The target is a SUF system NifU family Fe-S cluster assembly protein from Archaea, possibly just one domain of it. Proteins of this family help build iron-sulfur clusters. The binder is a 76-residue minibinder. Every structure here is modelled, and every change in binding is a computer's prediction, not something anyone has observed.

Target sequence: MTDSEMQIQVILDHYKDPRNYGEIKNETVSITEANPVCGDTLHFSLLIEGGILADIKFMGQGCSISQASASMLTESVKGKQVSWIKKLKPEFVLEMIGIELGPAREKCALLSYNTLMKALKPYE
Starting binder sequence: DDSDDDFSEDSEFDEDLFAEIFFELFDENYKFLRSRLKSEESIKSFVKEFLERNGYDDVDDDIIERFARLLFRFLR

This is the structural model for those sequences.
């Protein structure tokens, strides 16, 4: 099994069994974003307490890459300081995906990143 | 004609494109595959037809089998 095949399996596992799927009751903020090209959507619910992302959940519809990306990203940032999360670059998400993507699928992968950064923008 | 310019081989399925083409197949056909195909062999036939329809001619059977195994493991 090649490294690409291993990473494909990781991506598909996150698509089939997404981590942090759902909504948070009494969330601090929620946001919904769409990829205007393909119509993929993501909804994030965040609970921020004392500058910490205490909980995060997502729902959405779309291609395997956008959903898996949201699963991986939420798993990686849950429990982290908001200040640290806001310093993340798009490459953080692209490296978690770990396979080369064409331009259209790159936008699918980055929907989670863009949605999270928009939700966090007014917070410290 | 014995031109040296004919040394180019037919375009081979590039290993570097494996993941990109896999997700193209998967996203377009996942629901059909999950509901209709129950065996690795039927998935293998589907993969071969998909690749041919989409211009990926002369794909090695090994590559088709790898696609089918990934799909089969994931689907069931």
């Amino acid at each position: 099994m090649t490294d690409s095949e291993m990473q494909i399996q990781v991506i598909l596992d996150h698509y089939k069994d997404p981590r942090n799927y759902g909504e948070i009751k009494n969330e601090t903020v929620s946001i919904t974003e769409a990829n205007p090209v393909c119509g993929d959507t993501l909804h994030f619910s965040l609970l921020i307490e004392g500058g910490i992302l205490a909980d995060i959940k997502f729902m959405g519809q779309g291609c395997s890459i956008s959903q898996a990306s949201a699963s991986m990203l939420t798993e990686s940032v849950k429990g982290k300081q908001v200040s640290w999360i806001k310093k993340l670059k798009p490459e953080f998400v692209l490296e978690m995906i770990g396979i080369e993507l064409g331009p259209a699928r790159e936008k699918c992968a980055l929907l989670s990143y863009n949605t999270l950064m928009k939700a966090l923008k007014p917070y410290e | 004609d014995d031109s040296d310019d004919d040394f180019s081989e037919d375009s081979e399925f590039d290993e570097d494109l494996f993941a990109e083409i896999f997700f193209e197949l998967f996203d377009e056909n996942y629901k059909f595959l999950r509901s209709r195909l129950k065996s690795e062999e039927s998935i293998k036939s589907f993969v071969k037809e998909f690749l041919e329809r989409n211009g990926y001619d002369d794909v090695d059977d090994d590559i088709i089998e790898r696609f089918a195994r990934l799909l089969f493991r994931f689907l069931r």

The starting design lays helices 1 and 3 against the target. On helix 1, F18, A19, F22, F23 and F26 cover a greasy strip that includes the target's I8, I11, L12, I65 and I99. Beside them, D27 pairs with the target's R105 and hydrogen-bonds to S64, while E15 sits uneasily near E5, a like charge. On helix 3, R66 forms a salt bridge with the target's E5, L70 covers I8 and Q9, and F74 rests on L12, Y15 and K16. This design is the first current lead.

**Mutant 1: F23->S/F26->A**

Both edits fall on helix 1. F23 is buried among the target's I8, I11, L12, S64, I65, I99 and R105, with a backbone hydrogen bond to R105; F26 rests on L12, Y15 and S64. For the F23->S/F26->A variant, the interface with the target is predicted to be far worse. The model finds no reliable docked arrangement, so there are no new contacts to read. Serine and alanine probably leave too little greasy surface here. The current lead stands.

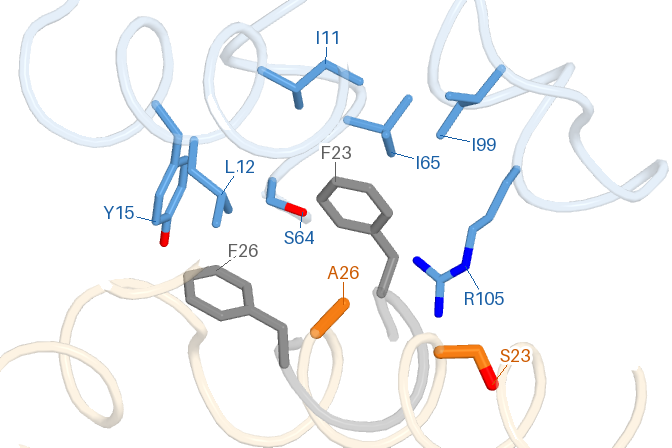
F23->S and F26->A, laid onto the earlier design's pose, near the target's I11, L12, Y15, S64, I65, I99 and R105; old side chains are gray, new ones orange and target residues blue. Here and below, any dashes link polar atoms that lie close in one sampled model; a bond that most other predictions lack is treated as absent in the text.

**Mutant 2: A19->F/R66->Q**

A19, on helix 1, touches the target's I8 and I99. R66, on helix 3, holds E5 through a salt bridge. Introducing A19->F/R66->Q into the binder is predicted to decrease its affinity for the target. F19 keeps its neighbors and adds S4; Q66 keeps only a hydrogen bond and contact with E5. R69 picks up a salt bridge to E5, but F18 lets go of E5 and F74 loses its backbone hydrogen bond to K16. Neutral glutamine may be a weaker partner for E5, though the edits can't be separated. The current lead stays.

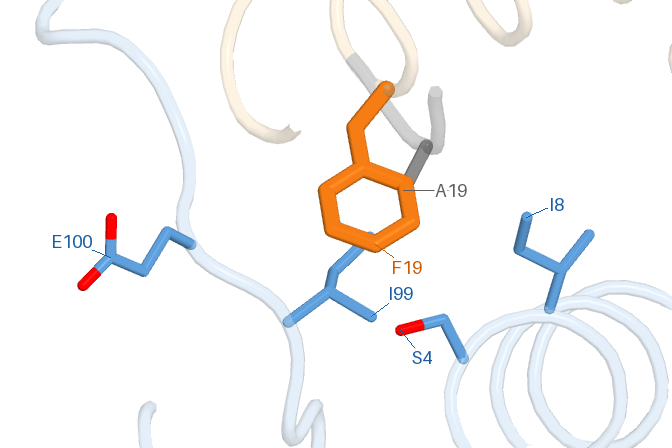
A19->F beside the target's S4, I8, I99 and E100.

**Mutant 3: D2->A/S3->E/A19->P/R73->Y**

D2 and S3 lie in the N-terminal loop, away from the target. A19 covers I8 and I99, and R73, on helix 3, grazes M1 and Q9. With D2->A/S3->E/A19->P/R73->Y, the binder may well bind the target more avidly, by the model's estimate. P19 keeps both isoleucine contacts, Y73 grazes Q9 and K16, and the loop stays clear. The unedited Y30 gains a hydrogen bond to the target's Y15, which may help; no single edit can claim the gain. All four carry forward in the new current lead.

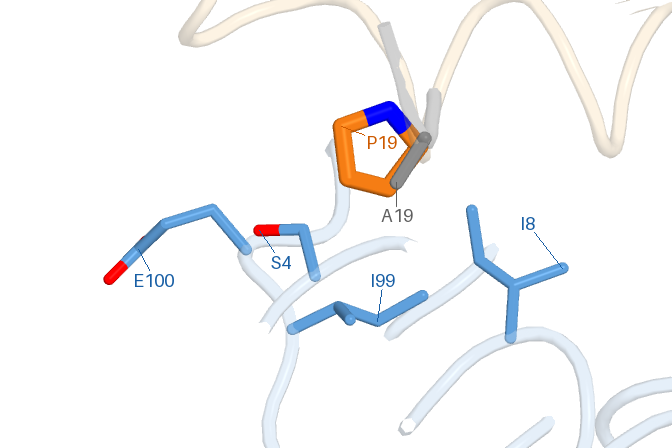
A19->P beside the target's S4, I8, I99 and E100.

**Mutant 4: F22->Y/F26->I/Y30->W/Y73->F**

F22 touches the target's I8 and L12, F26 covers L12, Y15 and S64, Y30 hydrogen-bonds to Y15, and Y73 grazes Q9 and K16. For the F22->Y/F26->I/Y30->W/Y73->F variant, the interface with the target is expected to be far worse. Y22 and F73 keep their neighbors, but I26 has only light contact with its old ones, and W30 loses the hydrogen bond. Isoleucine, smaller and not aromatic, probably fills F26's place poorly. The current lead is unchanged.

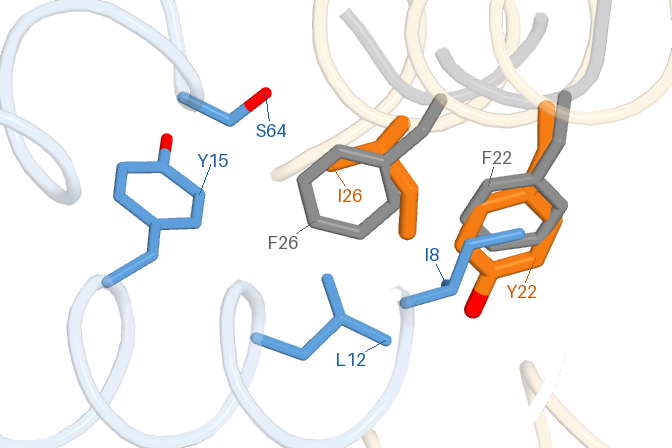
F22->Y and F26->I near the target's I8, L12, Y15 and S64.

**Mutant 5: Y30->R/R66->Q**

Y30 hydrogen-bonds to the target's Y15; R66 lies against E5 and forms a salt bridge with it. Introducing Y30->R/R66->Q into the binder is predicted to decrease its affinity for the target sharply. R30 keeps the bond to Y15 and adds one to the backbone of G62, yet Q66 only brushes M1 and E5. F18 also leaves E5, and F23 no longer rests on R105. Losing the charge pair with E5 is a plausible part of the cost. The current lead remains.

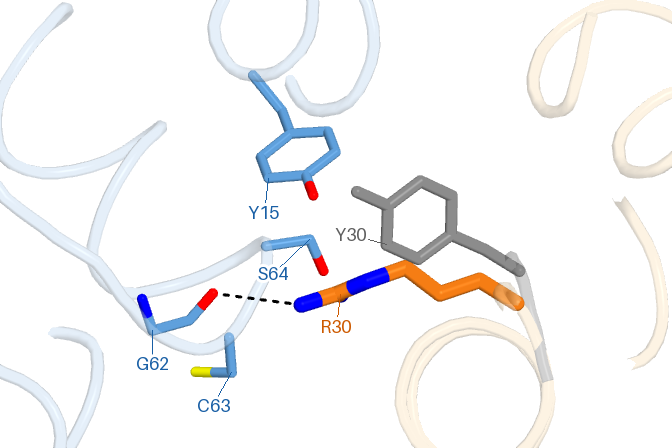
Y30->R near the target's Y15, G62, C63 and S64.

**Mutant 6: F22->M/F23->E**

F22 covers the target's I8 and L12. F23 sits among I8, I11, S64, I65, I99 and R105, and its backbone hydrogen-bonds to R105. With F22->M/F23->E, the binder may well bind the target far less avidly, the model suggests. It offers no dependable pose, so the fate of each contact is unknown. A negative charge among so many isoleucines is likely unwelcome, even with R105 nearby. The current lead stands.

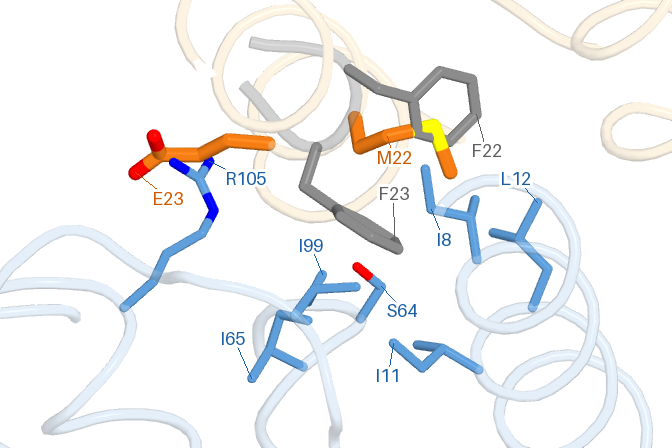
F22->M and F23->E, laid onto the earlier design's pose, near the target's I8, I11, L12, S64, I65, I99 and R105.

**Mutant 7: E20->Q/F23->L/F26->I/R66->Y**

E20, on helix 1, hydrogen-bonds to the backbone of the target's G102 and pairs with R105. F23 fills the isoleucine pocket, F26 covers L12, Y15 and S64, and R66 holds E5. For the E20->Q/F23->L/F26->I/R66->Y variant, the interface with the target is modelled as far worse. Again the docked position can't be trusted. Two edits swap a charged residue for a neutral one, which probably costs the pairings with R105 and E5. The current lead stays.

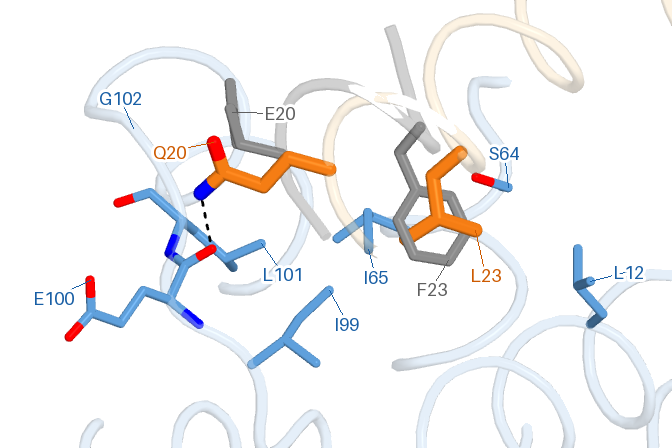
E20->Q and F23->L near the target's L12, S64, I65, I99, E100, L101 and G102.

**Mutant 8: F23->L/F26->W**

This pair returns to the aromatic core, where F23 meets the target's I8, I11, S64, I65, I99 and R105, and F26 meets L12, Y15 and S64. Introducing F23->L/F26->W into the binder is predicted to decrease its affinity for the target greatly. L23 reaches only I11, L12 and I65, without the backbone bond to R105; W26 touches L12 and K16. D27 gains contact with S64, and F74 with I8 and Q9, but E20 loses its salt bridge to R105, F18 leaves E5 and F22 leaves L12. Leucine's smaller side chain may explain part of this. The current lead is unchanged.

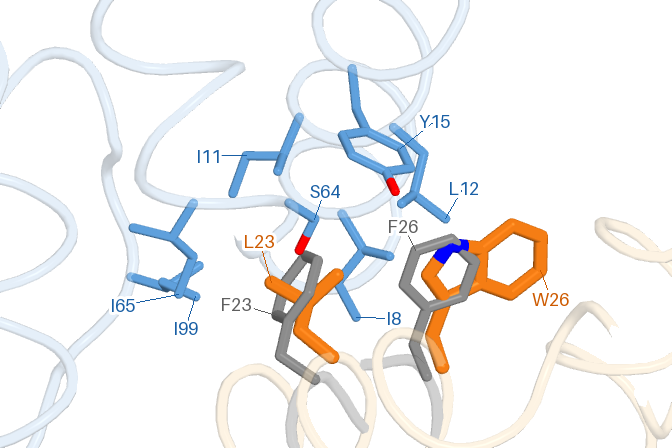
F23->L and F26->W near the target's I8, I11, L12, Y15, S64, I65 and I99.

**Mutant 9: F22->L/F26->M/D27->E/R66->E**

F22 covers the target's I8 and L12; F26 covers L12, Y15 and S64. D27 touches C63, hydrogen-bonds to S64 and its backbone, and pairs with R105, while R66 pairs with E5. With F22->L/F26->M/D27->E/R66->E, the binder may well bind the target much less avidly, according to the model. E27 keeps D27's bonds, but L22 makes only light contact and M26 loses S64. F18 leaves E5, and F23 no longer rests on S64 or R105. E66 now faces E5, and that repulsion likely hurts. The current lead remains.

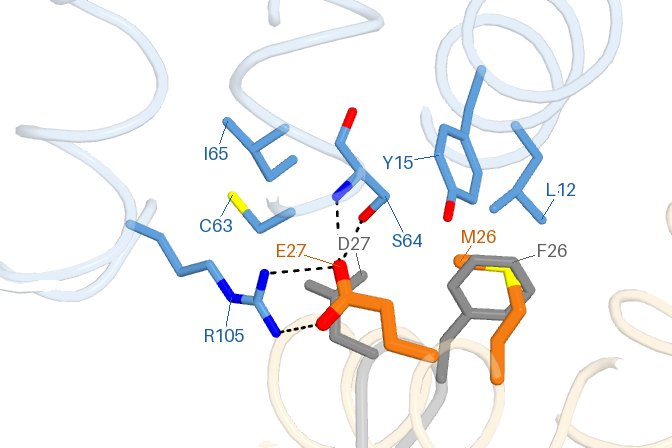
F26->M and D27->E near the target's L12, Y15, C63, S64, I65 and R105.

**Mutant 10: Y30->F/L70->M**

Y30 hydrogen-bonds to the target's Y15, and L70, on helix 3, covers I8 and Q9. For the Y30->F/L70->M variant, the interface with the target is predicted to be far worse. F30 has no lasting contact, and M70 trades Q9 for E5 while keeping I8. Phenylalanine has no hydroxyl to hydrogen-bond with Y15, a probable but perhaps partial cause. The current lead stands.

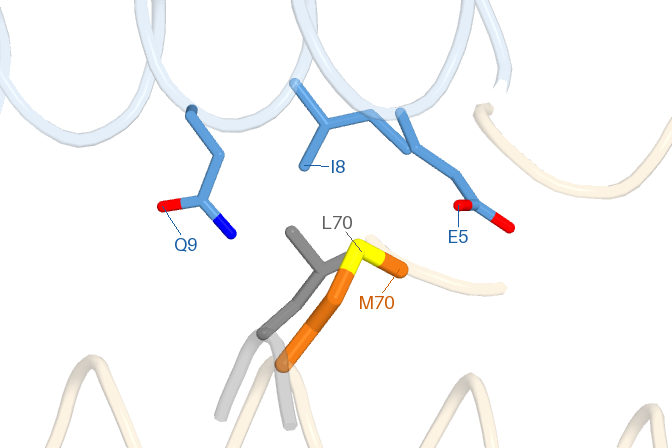
L70->M near the target's E5, I8 and Q9.

**Mutant 11: Y30->E/R76->N**

Y30 again starts with its hydrogen bond to the target's Y15; R76, at the C-terminus, only skims K16. Introducing Y30->E/R76->N into the binder is predicted to increase its affinity for the target. E30 keeps the hydrogen bond and also rests against Y15, while N76 still skims K16. Removing a positive charge close to K16 may help too, but the two edits aren't tested apart. Both carry forward in the new current lead.

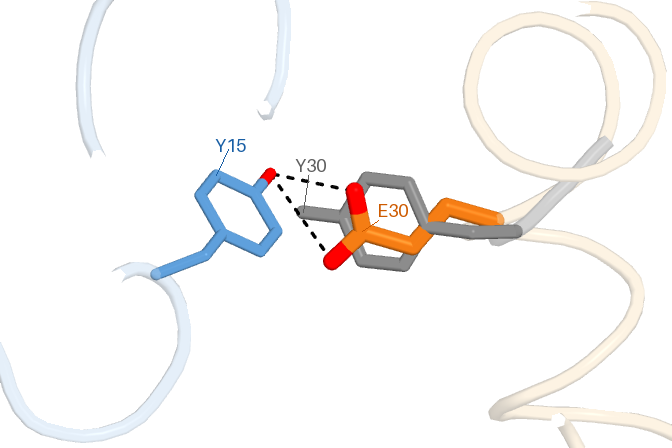
Y30->E beside the target's Y15.

**Mutant 12: D27->E/F74->V**

D27 touches the target's C63, hydrogen-bonds to S64 and its backbone, and pairs with R105. F74, on helix 3, covers L12, Y15 and K16, with a backbone hydrogen bond to K16. With D27->E/F74->V, the binder may well bind the target less avidly, in the model's view. E27 holds C63 and S64 but drops the salt bridge to R105, and F23 loses its backbone bond there. V74 keeps L12 and K16; Y73 moves onto L12 and takes over the backbone bond to K16. The weaker hold on R105 is a likely contributor. The current lead stays.

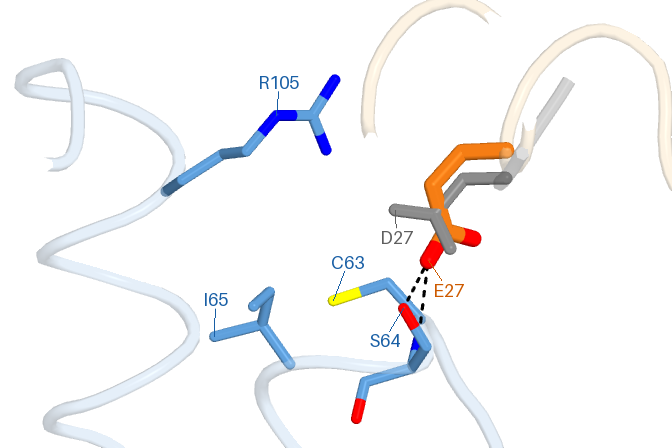
D27->E near the target's C63, S64, I65 and R105.

**Mutant 13: F26->Y/N76->V**

F26 covers the target's L12, Y15 and S64, and N76 skims K16. For the F26->Y/N76->V variant, the interface with the target is expected to be far worse. Y26 keeps all three neighbors, and V76 touches nothing consistently. Elsewhere, E30 loses Y15 entirely and F23 its backbone bond to R105, though F23 gains L12 and F74 gains Q9. Tyrosine's added polar hydroxyl may suit this spot poorly. The current lead is unchanged.

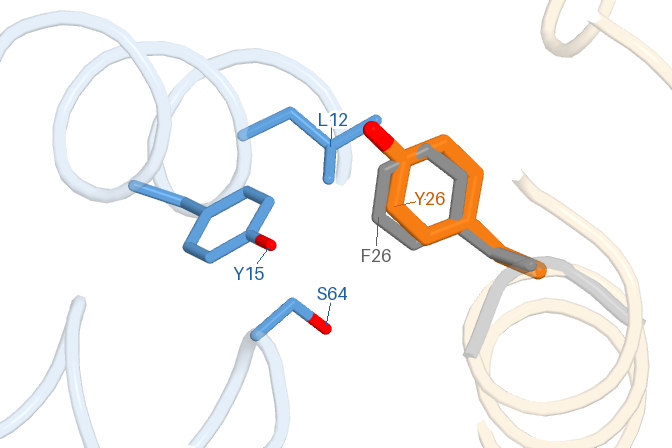
F26->Y near the target's L12, Y15 and S64.

**Mutant 14: F22->I/F23->I/D27->M/F74->D**

F22 and F23 cover the target's isoleucine-rich strip, D27 holds S64 and R105, and F74 covers L12, Y15 and K16. Introducing F22->I/F23->I/D27->M/F74->D into the binder is predicted to decrease its affinity for the target severely. No pose is reliable enough to show what replaces those contacts. Methionine has no charge to pair with R105, a likely part of the loss. The current lead remains.

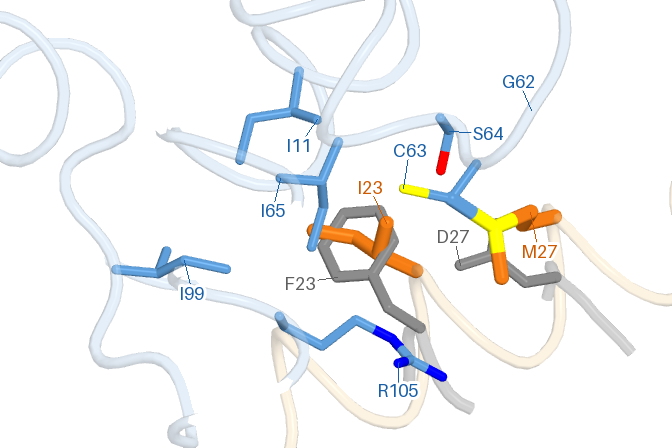
F23->I and D27->M near the target's I11, G62, C63, S64, I65, I99 and R105.

**Mutant 15: E24->S/F74->V**

E24, on helix 1, only grazes the target's R105; F74 covers L12, Y15 and K16 and has its backbone bond to K16. With E24->S/F74->V, the binder may well bind the target about as before, the model estimates. S24 hydrogen-bonds to R105, and V74 keeps only L12. Y73 gains L12, a hydrogen bond to D13 and a backbone bond to K16, while F26 leaves L12 and L70 leaves E5. These gains may offset the losses. Neither edit is carried forward.

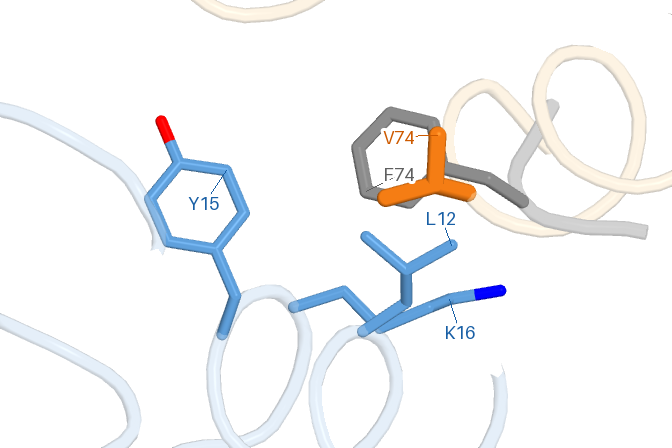
F74->V near the target's L12, Y15 and K16.

**Mutant 16: E24->D/F67->L/R69->E/F74->V**

E24 grazes the target's R105, and F74 covers L12, Y15 and K16. F67 and R69, also on helix 3, have no lasting contact. For the E24->D/F67->L/R69->E/F74->V variant, the interface with the target is predicted to be far worse. D24 gains a salt bridge to R105, and V74 keeps L12 and the backbone bond to K16; L67 and E69 still touch nothing consistently. These contacts don't explain so large a drop. The current lead stands.

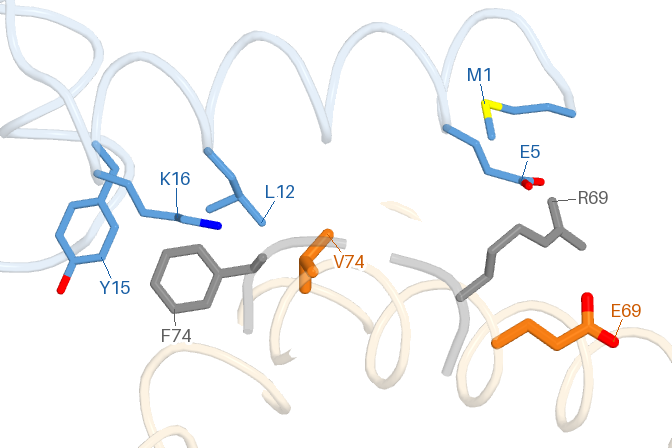
R69->E and F74->V near the target's M1, E5, L12, Y15 and K16.

**Mutant 17: P19->F/D27->S/L70->W/L75->F**

P19 covers the target's I8 and I99, D27 holds S64 and R105, L70 covers E5, I8 and Q9, and L75 skims K16. Introducing P19->F/D27->S/L70->W/L75->F into the binder is predicted to decrease its affinity for the target drastically. The model can't place the partners with confidence, so the new contacts are unknown. Serine can't supply the charge that pairs with R105, which may be one cause among several. The current lead is kept.

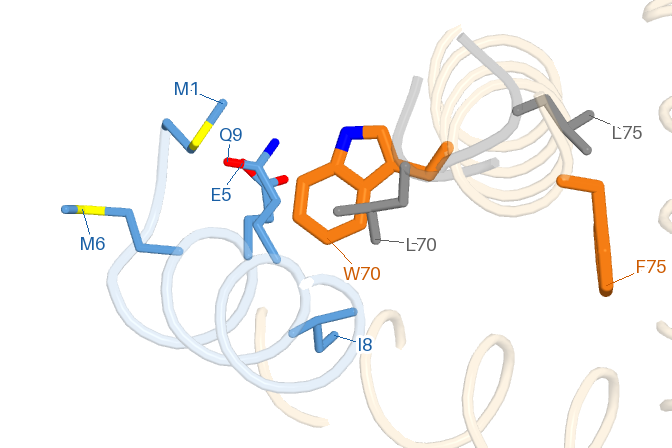
L70->W and L75->F near the target's M1, E5, M6, I8 and Q9.

**What this target wants from a binder**

The best design overall is the one from mutant 11, which carries D2->A/S3->E/A19->P/Y30->E/R73->Y/R76->N. It is predicted to bind far better than the starting design.

Final binder sequence: DAEDDDFSEDSEFDEDLFPEIFFELFDENEKFLRSRLKSEESIKSFVKEFLERNGYDDVDDDIIERFARLLFYFLN

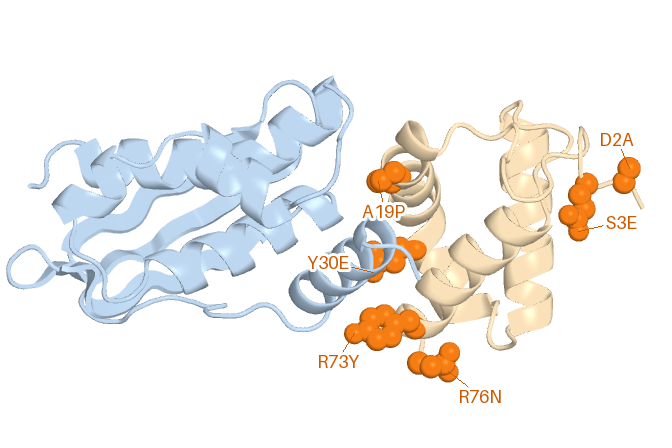
The whole final complex, with the target in pale blue, the binder in pale orange and the side chains that differ from the start as orange spheres.

The predictions favor keeping phenylalanine at binder positions 22, 23 and 26, against the target's I8, I11, L12, Y15, S64, I65 and I99. Every replacement tried there came out far worse, though always alongside other edits. Avoid small, polar or charged side chains at 23, and don't assume leucine or isoleucine will do.

Around that core, the target favors matched charges: acids at binder positions 20 and 27 for R105, and arginine at 66 for E5. No mutant that changed any of these three did better. Aspartate at 27 looks safer than glutamate, but that swap was never tested alone.

At position 30, favor a side chain that can hydrogen-bond to the target's Y15. Glutamate is in the best design, while tryptophan and phenylalanine lost the bond in poor mutants. Arginine kept it and still came with a poor result, so the bond alone isn't enough.

At position 19, compact proline sits well over I8 and I99; both mutants with phenylalanine there did worse, in mixed company. Leucine at 70 is the sensible default over I8 and Q9. Position 74 looks more forgiving: valine cost nothing overall in one pairing but appeared in worse mutants elsewhere, so phenylalanine remains the safer choice.